Biochemist: The target is a bacterial SH3 domain from Tepidiphilus.

Target sequence: MKRRGGGLLGTGPSRAFAWLAAALIFVAPVPTHAEGATYRHVTALTPAYLAPGEPVPVFSLLPGTPVEWIQNRGEWAQIRDAEGGLYWVPAANLDDLRTVIVIVDRAEIRSAPDPAAAIVCEVERNVVLALLGTSDGWAEVAAGPLRGFIPRSAVWGL

Starting minibinder: MLQKFLEGENEADWVKKIVKERLPDAPEDAEISAEYVEEENTLIIRVKAGDKVEEIEVPLRGSQ

A model of the two together, with the target as the first chain:
């Protein structure tokens, strides 16, 4: 099912203007980005189940944790976690505001999307950050009251 | 932040459902509390009825 050569959408250029300029009208759903993942976060300590309706979860997700949304089934949502596992959670626990999670041991949040920019703060693996926006290789994030830019390769959830 | 969150979760419906499944004989007015065990990344649900205390473990995943 995967695209050959990756040349299909010009995903090499930034996601924006090529598609607007091409006036490409697909019959299929047109995502705001390529046909990629849809991300949410959990708003509370959230039980995760192998199947809807199971009485006991296999684990719980800590609040703020980003997940990939796959589908809804009634009150349940199927999600994929940062490690690629598929689980079911209460759909009501998912929120559209975006977060990302640090997947490297230590990353620097900088004042601009530039590796020479001043360091605002450092964050460790498993820290959750609010996602404010993206640009060429960077994520604009918030860590509480602090805002800045972190390399996209340092986070999961976008 | 997590500790504050856990204080609210001991009354959550999914926690009560775990208790009913794992401890069906526990009285409805049993005290339920939850504790995060950081070194094991585990939630401990404690159900206290009189002098008896039962524990249920739920693994945690995601953010820290």
């Amino acid at each position: 099912m995967k695209r050959r050569g990756g040349g299909l959408l010009g995903t090499g250029p930034s996601r924006a203007f090529a598609w607007l300029a091409a006036a490409l009208i697909f019959v299929a759903p047109v995502p705001t980005h390529a046909e990629g993942a849809t991300y949410r976060h959990v708003t509370a300590l959230t039980p995760a189940y192998l199947a809807p309706g199971e009485p006991v979860p296999v684990f719980s997700l800590l609040p703020g944790t980003p997940v990939e949304w796959i589908q809804n089934r009634g009150e349940w949502a199927q999600i994929r976690d940062a490690e690629g596992g598929l689980y079911w959670v209460p759909a009501a626990n998912l929120d559209d505001l975006r977060t990302v999670i640090v997947i490297v041991d230590r990353a620097e949040i900088r004042s601009a999307p530039d590796p020479a920019a001043a360091i605002v703060c450092e964050v460790e693996r498993n820290v959750v950050l609010a996602l404010l926006g993206t640009s060429d290789g960077w994520a604009e994030v918030a860590a509480g009251p602090l805002r800045g830019f972190i390399p996209r390769s340092a986070v999961w959830g976008l | 932040m997590l500790q504050k969150f856990l204080e609210g979760e001991n009354e959550a419906d999914w926690v009560k459902k775990i208790v009913k499944e794992r401890l069906p004989d526990a009285p409805e007015d049993a005290e339920i509390s939850a504790e995060y065990v950081e070194e094991e990344n585990t939630l401990i649900i404690r159900v206290k009825a009189g002098d008896k205390v039962e524990e249920i473990e739920v693994p945690l995943r995601g953010s820290q």

Structural biologist: All structures and outcomes here are computed predictions, with no confirmation by experiment.

Biochemist: With the starting design as the template, does E21W/V58T leave binding intact?

Structural biologist: No, it impairs predicted binding. On the binder's first helix, Trp21 rests against target Pro55 and Val56, as glutamate does. On its third strand, Thr58 trades valine's packing against target Phe59 for a hydrogen bond to target Ser60. Losing that hydrophobic contact may be the cost, though neither mutation is tested alone.

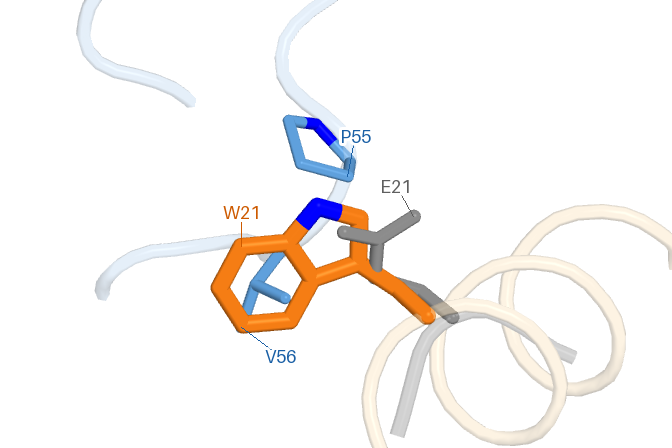
E21W beside target Pro55 and Val56, with the old side chain gray, the new one orange and target residues blue. Throughout, dashed lines are the polar contacts of just the one model drawn; the text goes by what most predictions agree on, which may be fewer bonds.

Biochemist: What happens to affinity when E21P/Q64L is introduced?

Structural biologist: Predicted affinity falls sharply, and the mutant cannot be placed reliably on the target. Proline at binder position 21 probably disturbs the helix. The template's Gln64 bonds to target Asn126 through the backbone, which leucine could also do, so I suspect the proline more.

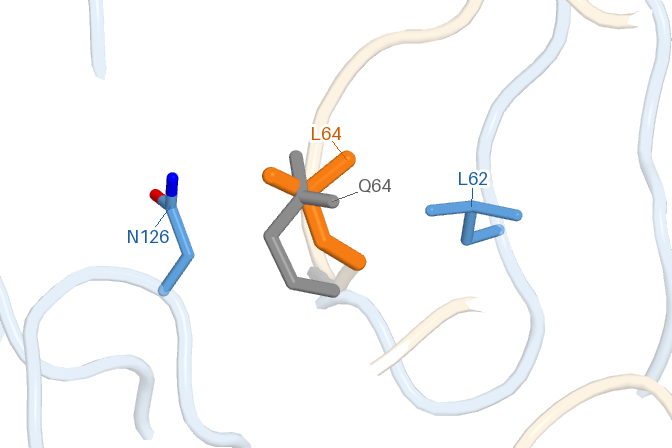
Q64L with target Leu62 and Asn126.

Biochemist: Quick question: does P59L/R61F make it bind better?

Structural biologist: No, it is predicted to bind far worse, with no dependable binding mode. The template's Pro59 and Arg61 both lie against target Phe59 and pair with the target's backbone. Arg61 also hydrogen-bonds to target Tyr87, which a phenylalanine side chain cannot do. Replacing both may undermine the strand pairing.

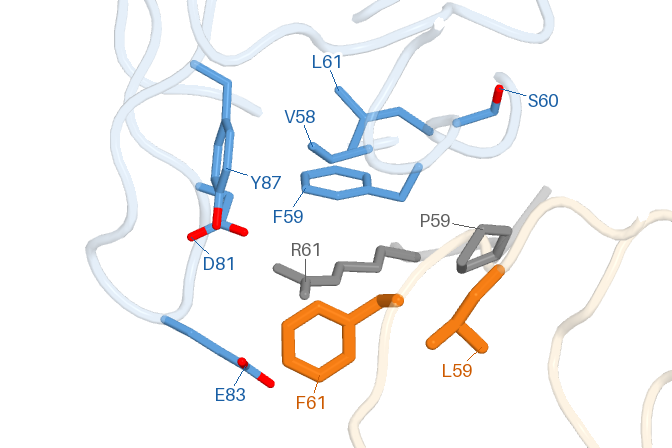
P59L/R61F laid onto the template's pose, with target Phe59, Ser60, Asp81, Glu83 and Tyr87.

Biochemist: Does E21M/R22Y leave affinity intact?

Structural biologist: No, computed affinity drops. Binder Met21 still covers target Pro55 and Val56, but Tyr22 gives up arginine's contact with Val56 and only grazes target Lys2. Binder Val58 also leaves target Phe59. New packing of binder Ile18 and Leu60, against target Val56 and Leu62 respectively, apparently doesn't compensate.

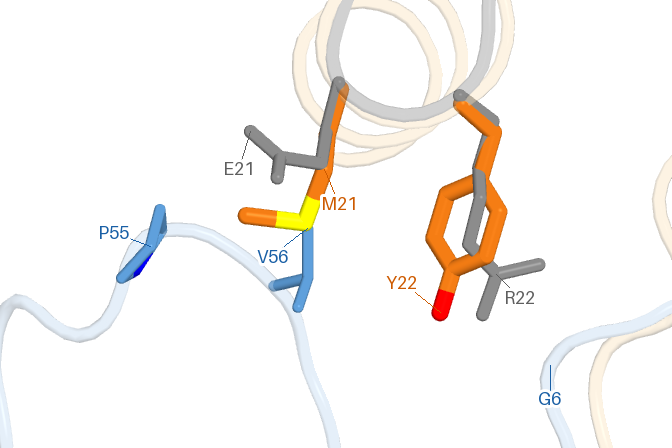
E21M/R22Y near target Pro55 and Val56, with the template laid onto the mutant's pose.

Biochemist: Does binding survive W14Y/R61A?

Structural biologist: No, modelled binding is badly impaired, and no convincing complex forms. The template's Trp14 spreads from the helix across target Leu45, Pro47 and Pro57. Tyrosine offers that nonpolar patch a smaller ring, while alanine removes Arg61's reach to target Phe59 and Tyr87. Either loss could be responsible.

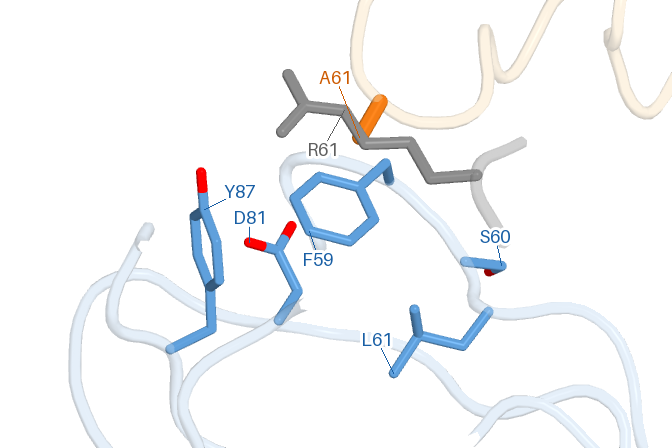
R61A laid onto the template's pose, with target Phe59, Asp81 and Tyr87.

Biochemist: What happens to affinity with E9H/P59R?

Structural biologist: It is predicted to fall. In a binder loop, His9 loses glutamate's contact with target Leu45. Binder Arg59 keeps the backbone bond to target Ser60 but lacks proline's packing against Phe59, and binder Arg61 releases target Tyr87. Although binder Leu60 picks up target Leu62, these losses seem to weigh more.

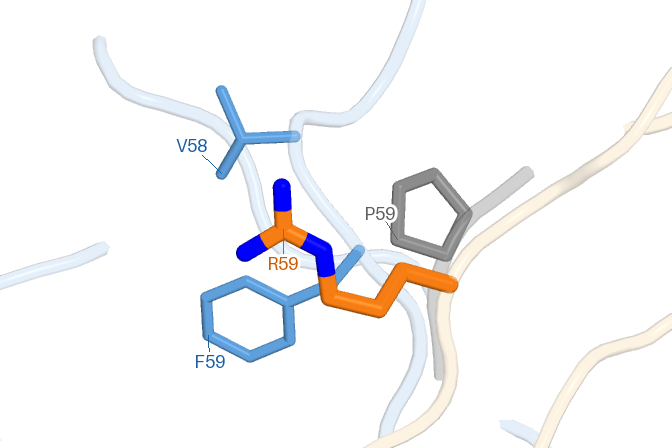
P59R with target Val58 and Phe59.

Biochemist: Does W14A/L43M make it bind better?

Structural biologist: No, predicted binding is far worse, and the binder's placement becomes uncertain. In the template, Trp14 and the second strand's Leu43 converge on target Leu45. Methionine is still hydrophobic, whereas alanine removes the whole indole ring, making it the likelier cause.

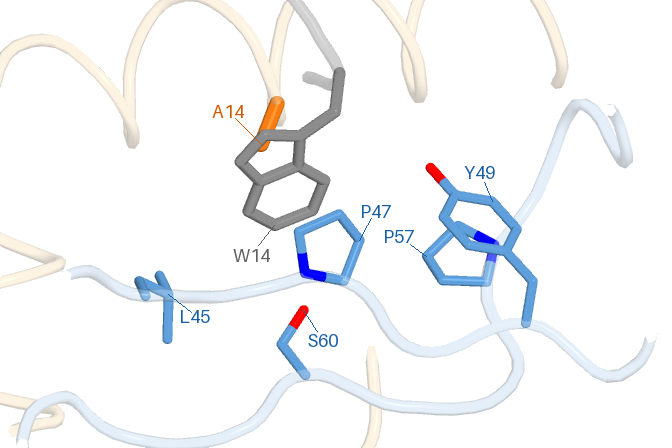
W14A laid onto the template's pose, with target Leu45, Pro47 and Pro57.

Biochemist: Does V58I/S63G leave affinity unchanged?

Structural biologist: No, predicted affinity actually increases greatly, and this mutant becomes the template. Binder Ile58 stays against target Phe59 with a larger hydrophobic side chain. In the binder's tail, Gly63 gives up serine's hydrogen bond to target Pro63 and its packing against Val128, but keeps the backbone bond to Thr65. Binder Gln64 gains a backbone bond to target Val128. Glycine's flexibility may let the tail settle closer, though the credit can't be divided between the mutations.

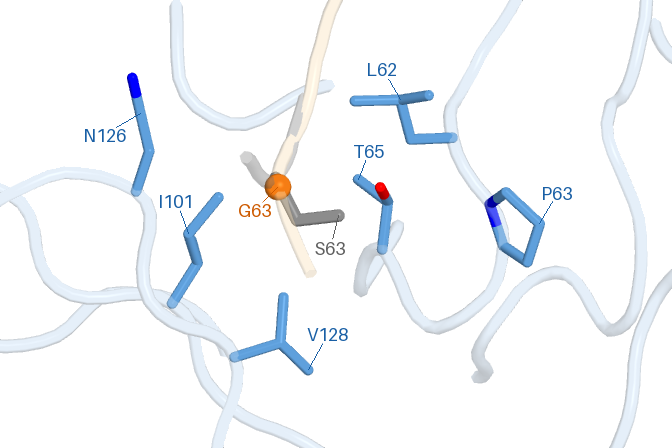
S63G with target Pro63, Thr65, Asn126 and Val128.

Biochemist: On that template, does W14Q/G62K leave binding intact?

Structural biologist: No, it severely impairs predicted binding, leaving no trustworthy arrangement. Polar glutamine at binder position 14 probably suits the target's leucine and prolines poorly. The template's Gly62 just brushes target Leu62, Thr65, Ile101 and Asn126, so lysine may also lack room.

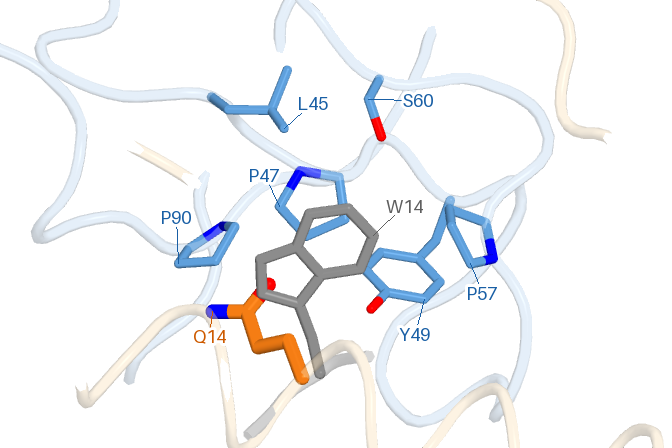
W14Q laid onto the template's pose, with target Leu45, Pro47 and Pro57.

Biochemist: How does affinity respond to R22M/G62M?

Structural biologist: It falls steeply in the prediction. Binder Met22 retains target Val56 and adds target Met1, while binder Met62 presses against target Thr65 and Ile101, which glycine only skims. Those added contacts don't explain the loss. Perhaps the tail needs a backbone shape that glycine adopts more easily.

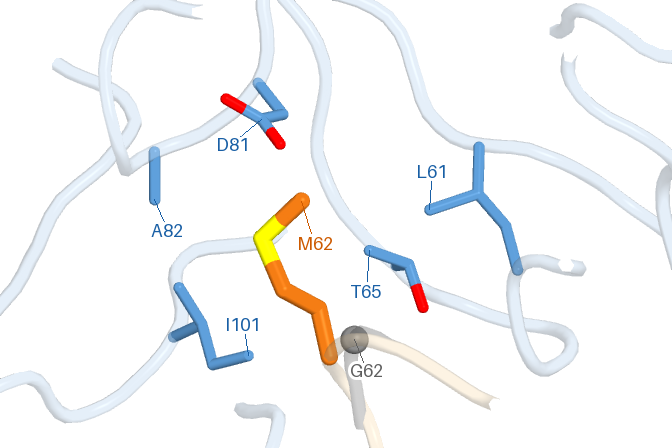
G62M near target Thr65 and Ile101, with the template laid onto the mutant's pose.

Biochemist: Does M1L/K17M improve binding?

Structural biologist: No, predicted binding stays about the same, and the template stands. Binder position 1 has no lasting target contact either way. On the helix, Met17 settles against target Pro55, which lysine hardly reaches, while binder Gln64 loses its backbone bond to target Val128. These changes may offset each other.

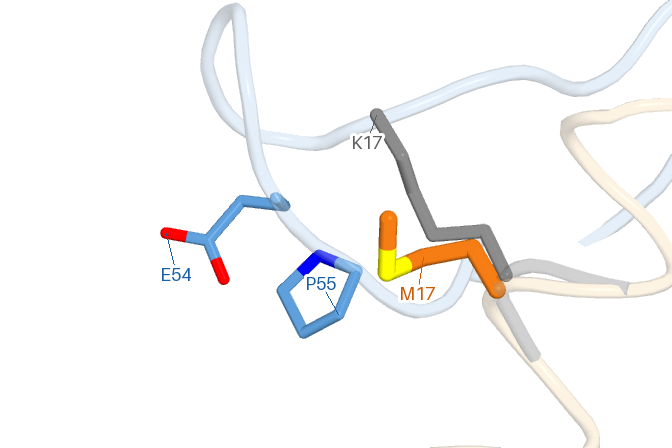
K17M with target Glu54 and Pro55.

Biochemist: Is affinity intact after P59M/G62S?

Structural biologist: No, computed affinity drops a long way. Binder Met59 keeps the backbone bond to target Ser60 but loses the packing against Phe59. Binder Ser62 makes the same faint contacts as glycine, yet its neighbours Arg61, Gly63 and Gln64 lose hydrogen bonds to target Tyr87, Thr65 and Asn126, respectively. Even a small side chain here may unsettle the tail.

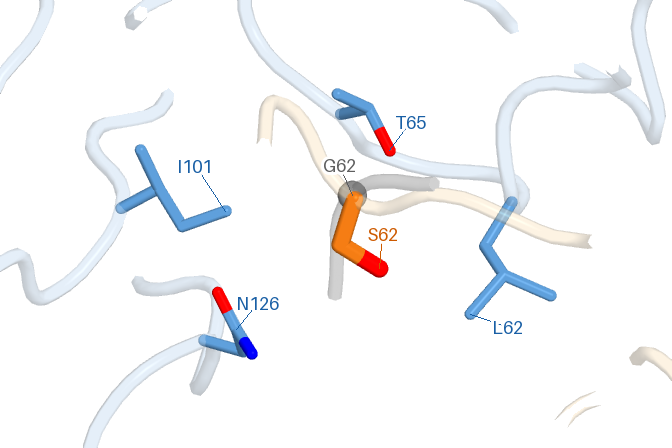
G62S with target Leu62, Thr65, Ile101 and Asn126.

Biochemist: Does F5Y/K17D leave binding intact?

Structural biologist: Yes, predicted binding is essentially untouched, and the template is unchanged. In a binder loop, Tyr5 keeps phenylalanine's contact with target Leu45 and adds Ala44 and Pro63, to no evident benefit. Binder Asp17, like lysine, only skims target Pro55, which may explain why reversing the charge is tolerated.

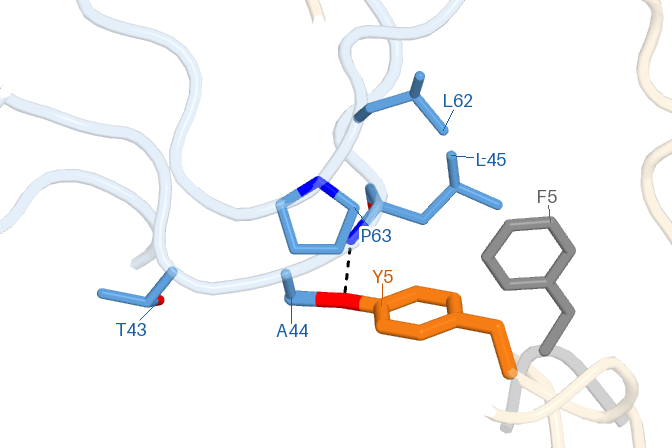
F5Y with target Ala44, Leu45 and Pro63.

Biochemist: What happens to affinity when K17I/Y36A is introduced?

Structural biologist: Predicted affinity rises, and this mutant becomes the template. Binder Ile17 lies against the nonpolar ring of target Pro55, where lysine makes little contact. On the binder's first strand, Tyr36 has no consistent target contact, whereas Ala36 grazes target Leu62, and binder Glu38 now packs against that leucine. Since Met17 also reaches Pro55 without a net gain, isoleucine's shape or the tyrosine's removal may matter.

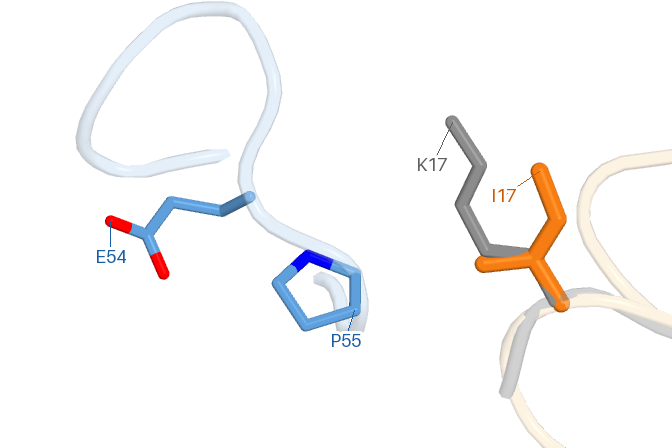
K17I with target Glu54 and Pro55.

Biochemist: Does R61N/Q64R make it bind better?

Structural biologist: No, it is expected to bind worse. In this template, Arg61 forms salt bridges with target Asp81 and Glu83, besides contacting Phe59 and Tyr87. Short, neutral Asn61 loses all of these, though it still bonds to the target's backbone. Binder Arg64 loses the backbone bonds to target Asn126 and Val128, the binder shifts, and its Gly63 releases target Thr65. Both mutations plausibly contribute.

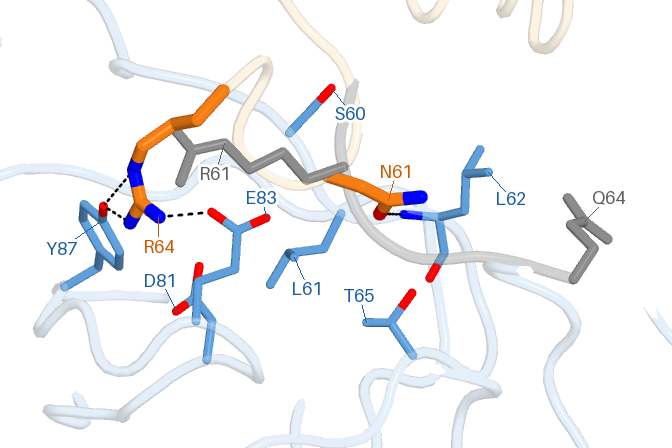
R61N/Q64R with target Ser60, Thr65, Asp81, Glu83 and Tyr87.

Biochemist: Does R22A/P59M preserve affinity?

Structural biologist: No, modelled affinity drops. Binder Ala22 no longer reaches target Val56. The binder moves, with its Met59 keeping target Phe59 and Ser60 and adding target Phe17, but binder Glu38 and Leu60 lose their packing against target Leu62 and Ser60, respectively. The altered seating may outweigh methionine's extra contact.

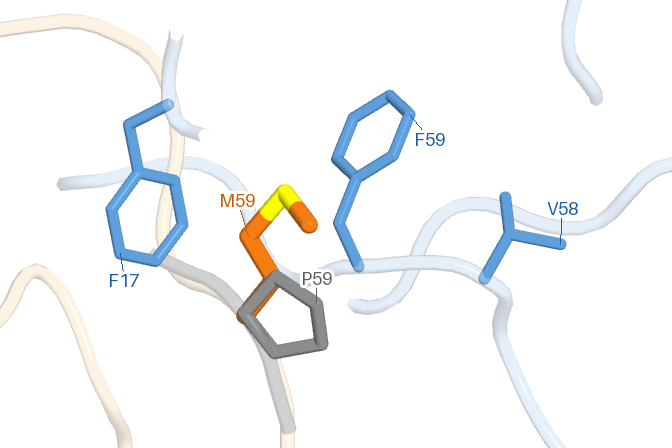
P59M near target Phe17, Val58 and Phe59, with the template laid onto the mutant's pose.

Biochemist: Does L43V/G62S leave binding intact?

Structural biologist: No, predicted binding is greatly impaired. Binder Val43 meets target Leu45 as leucine does, and Ser62 gains a backbone hydrogen bond to target Asn126. But the binder shifts, and its Arg61, Gly63 and Gln64 lose backbone bonds to target Leu62, Thr65 and Asn126, respectively. That again points to replacing the glycine as the likely problem.

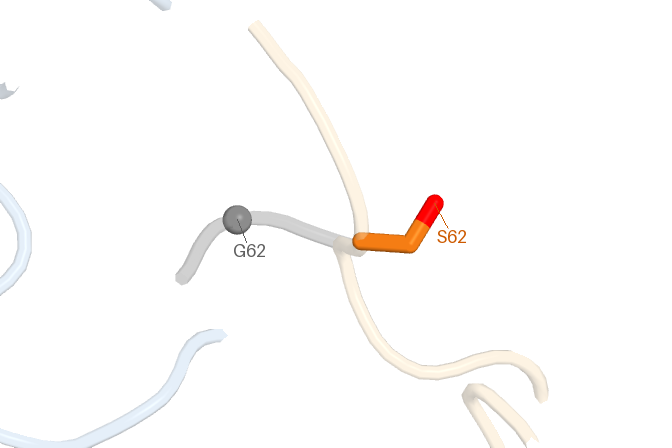
G62S, with the template laid onto the mutant's pose.

Biochemist: Which design is best overall?

Structural biologist: The one carrying K17I/Y36A/V58I/S63G. It is predicted to bind far better than the start, with a confidently modelled interface.

Final sequence: MLQKFLEGENEADWVKIIVKERLPDAPEDAEISAEAVEEENTLIIRVKAGDKVEEIEIPLRGGQ

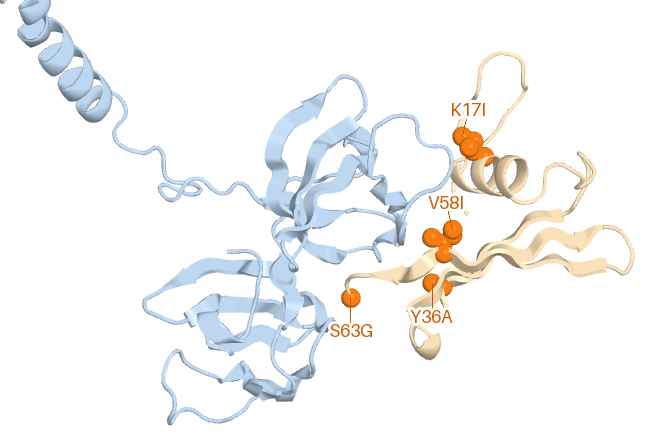
The final complex, with the target pale blue, the binder pale orange and side chains that differ from the start as orange spheres.

Biochemist: So what does this target want from a binder?

Structural biologist: The predictions favor a helix covering the target's nonpolar surface, together with a strand and tail that pair with its backbone. Because the mutations come in pairs, each position's preference is an inference.

On the binder's helix, they favor a large aromatic, Trp14, over target Leu45, Pro47 and Pro57, supported by hydrophobic Ile18 and, from the second strand, Leu43. Binder Ile17, Glu21 and Arg22 cover target Pro55 and Val56, with Ile17 favored in combination with a small Ala36.

Along the binder's third strand, they favor nonpolar Ile58 and Pro59 against target Phe59, then a long, positive Arg61 reaching target Asp81, Glu83 and Tyr87. The tail fares best with Gly62 and Gly63, which seem to let its backbone bond to target Thr65, Asn126 and Val128.

They argue against shrinking binder Trp14, putting proline at position 21, or replacing Pro59, Arg61 or Gly62. Extra side-chain contacts seem a poor trade when they disturb the strand and tail.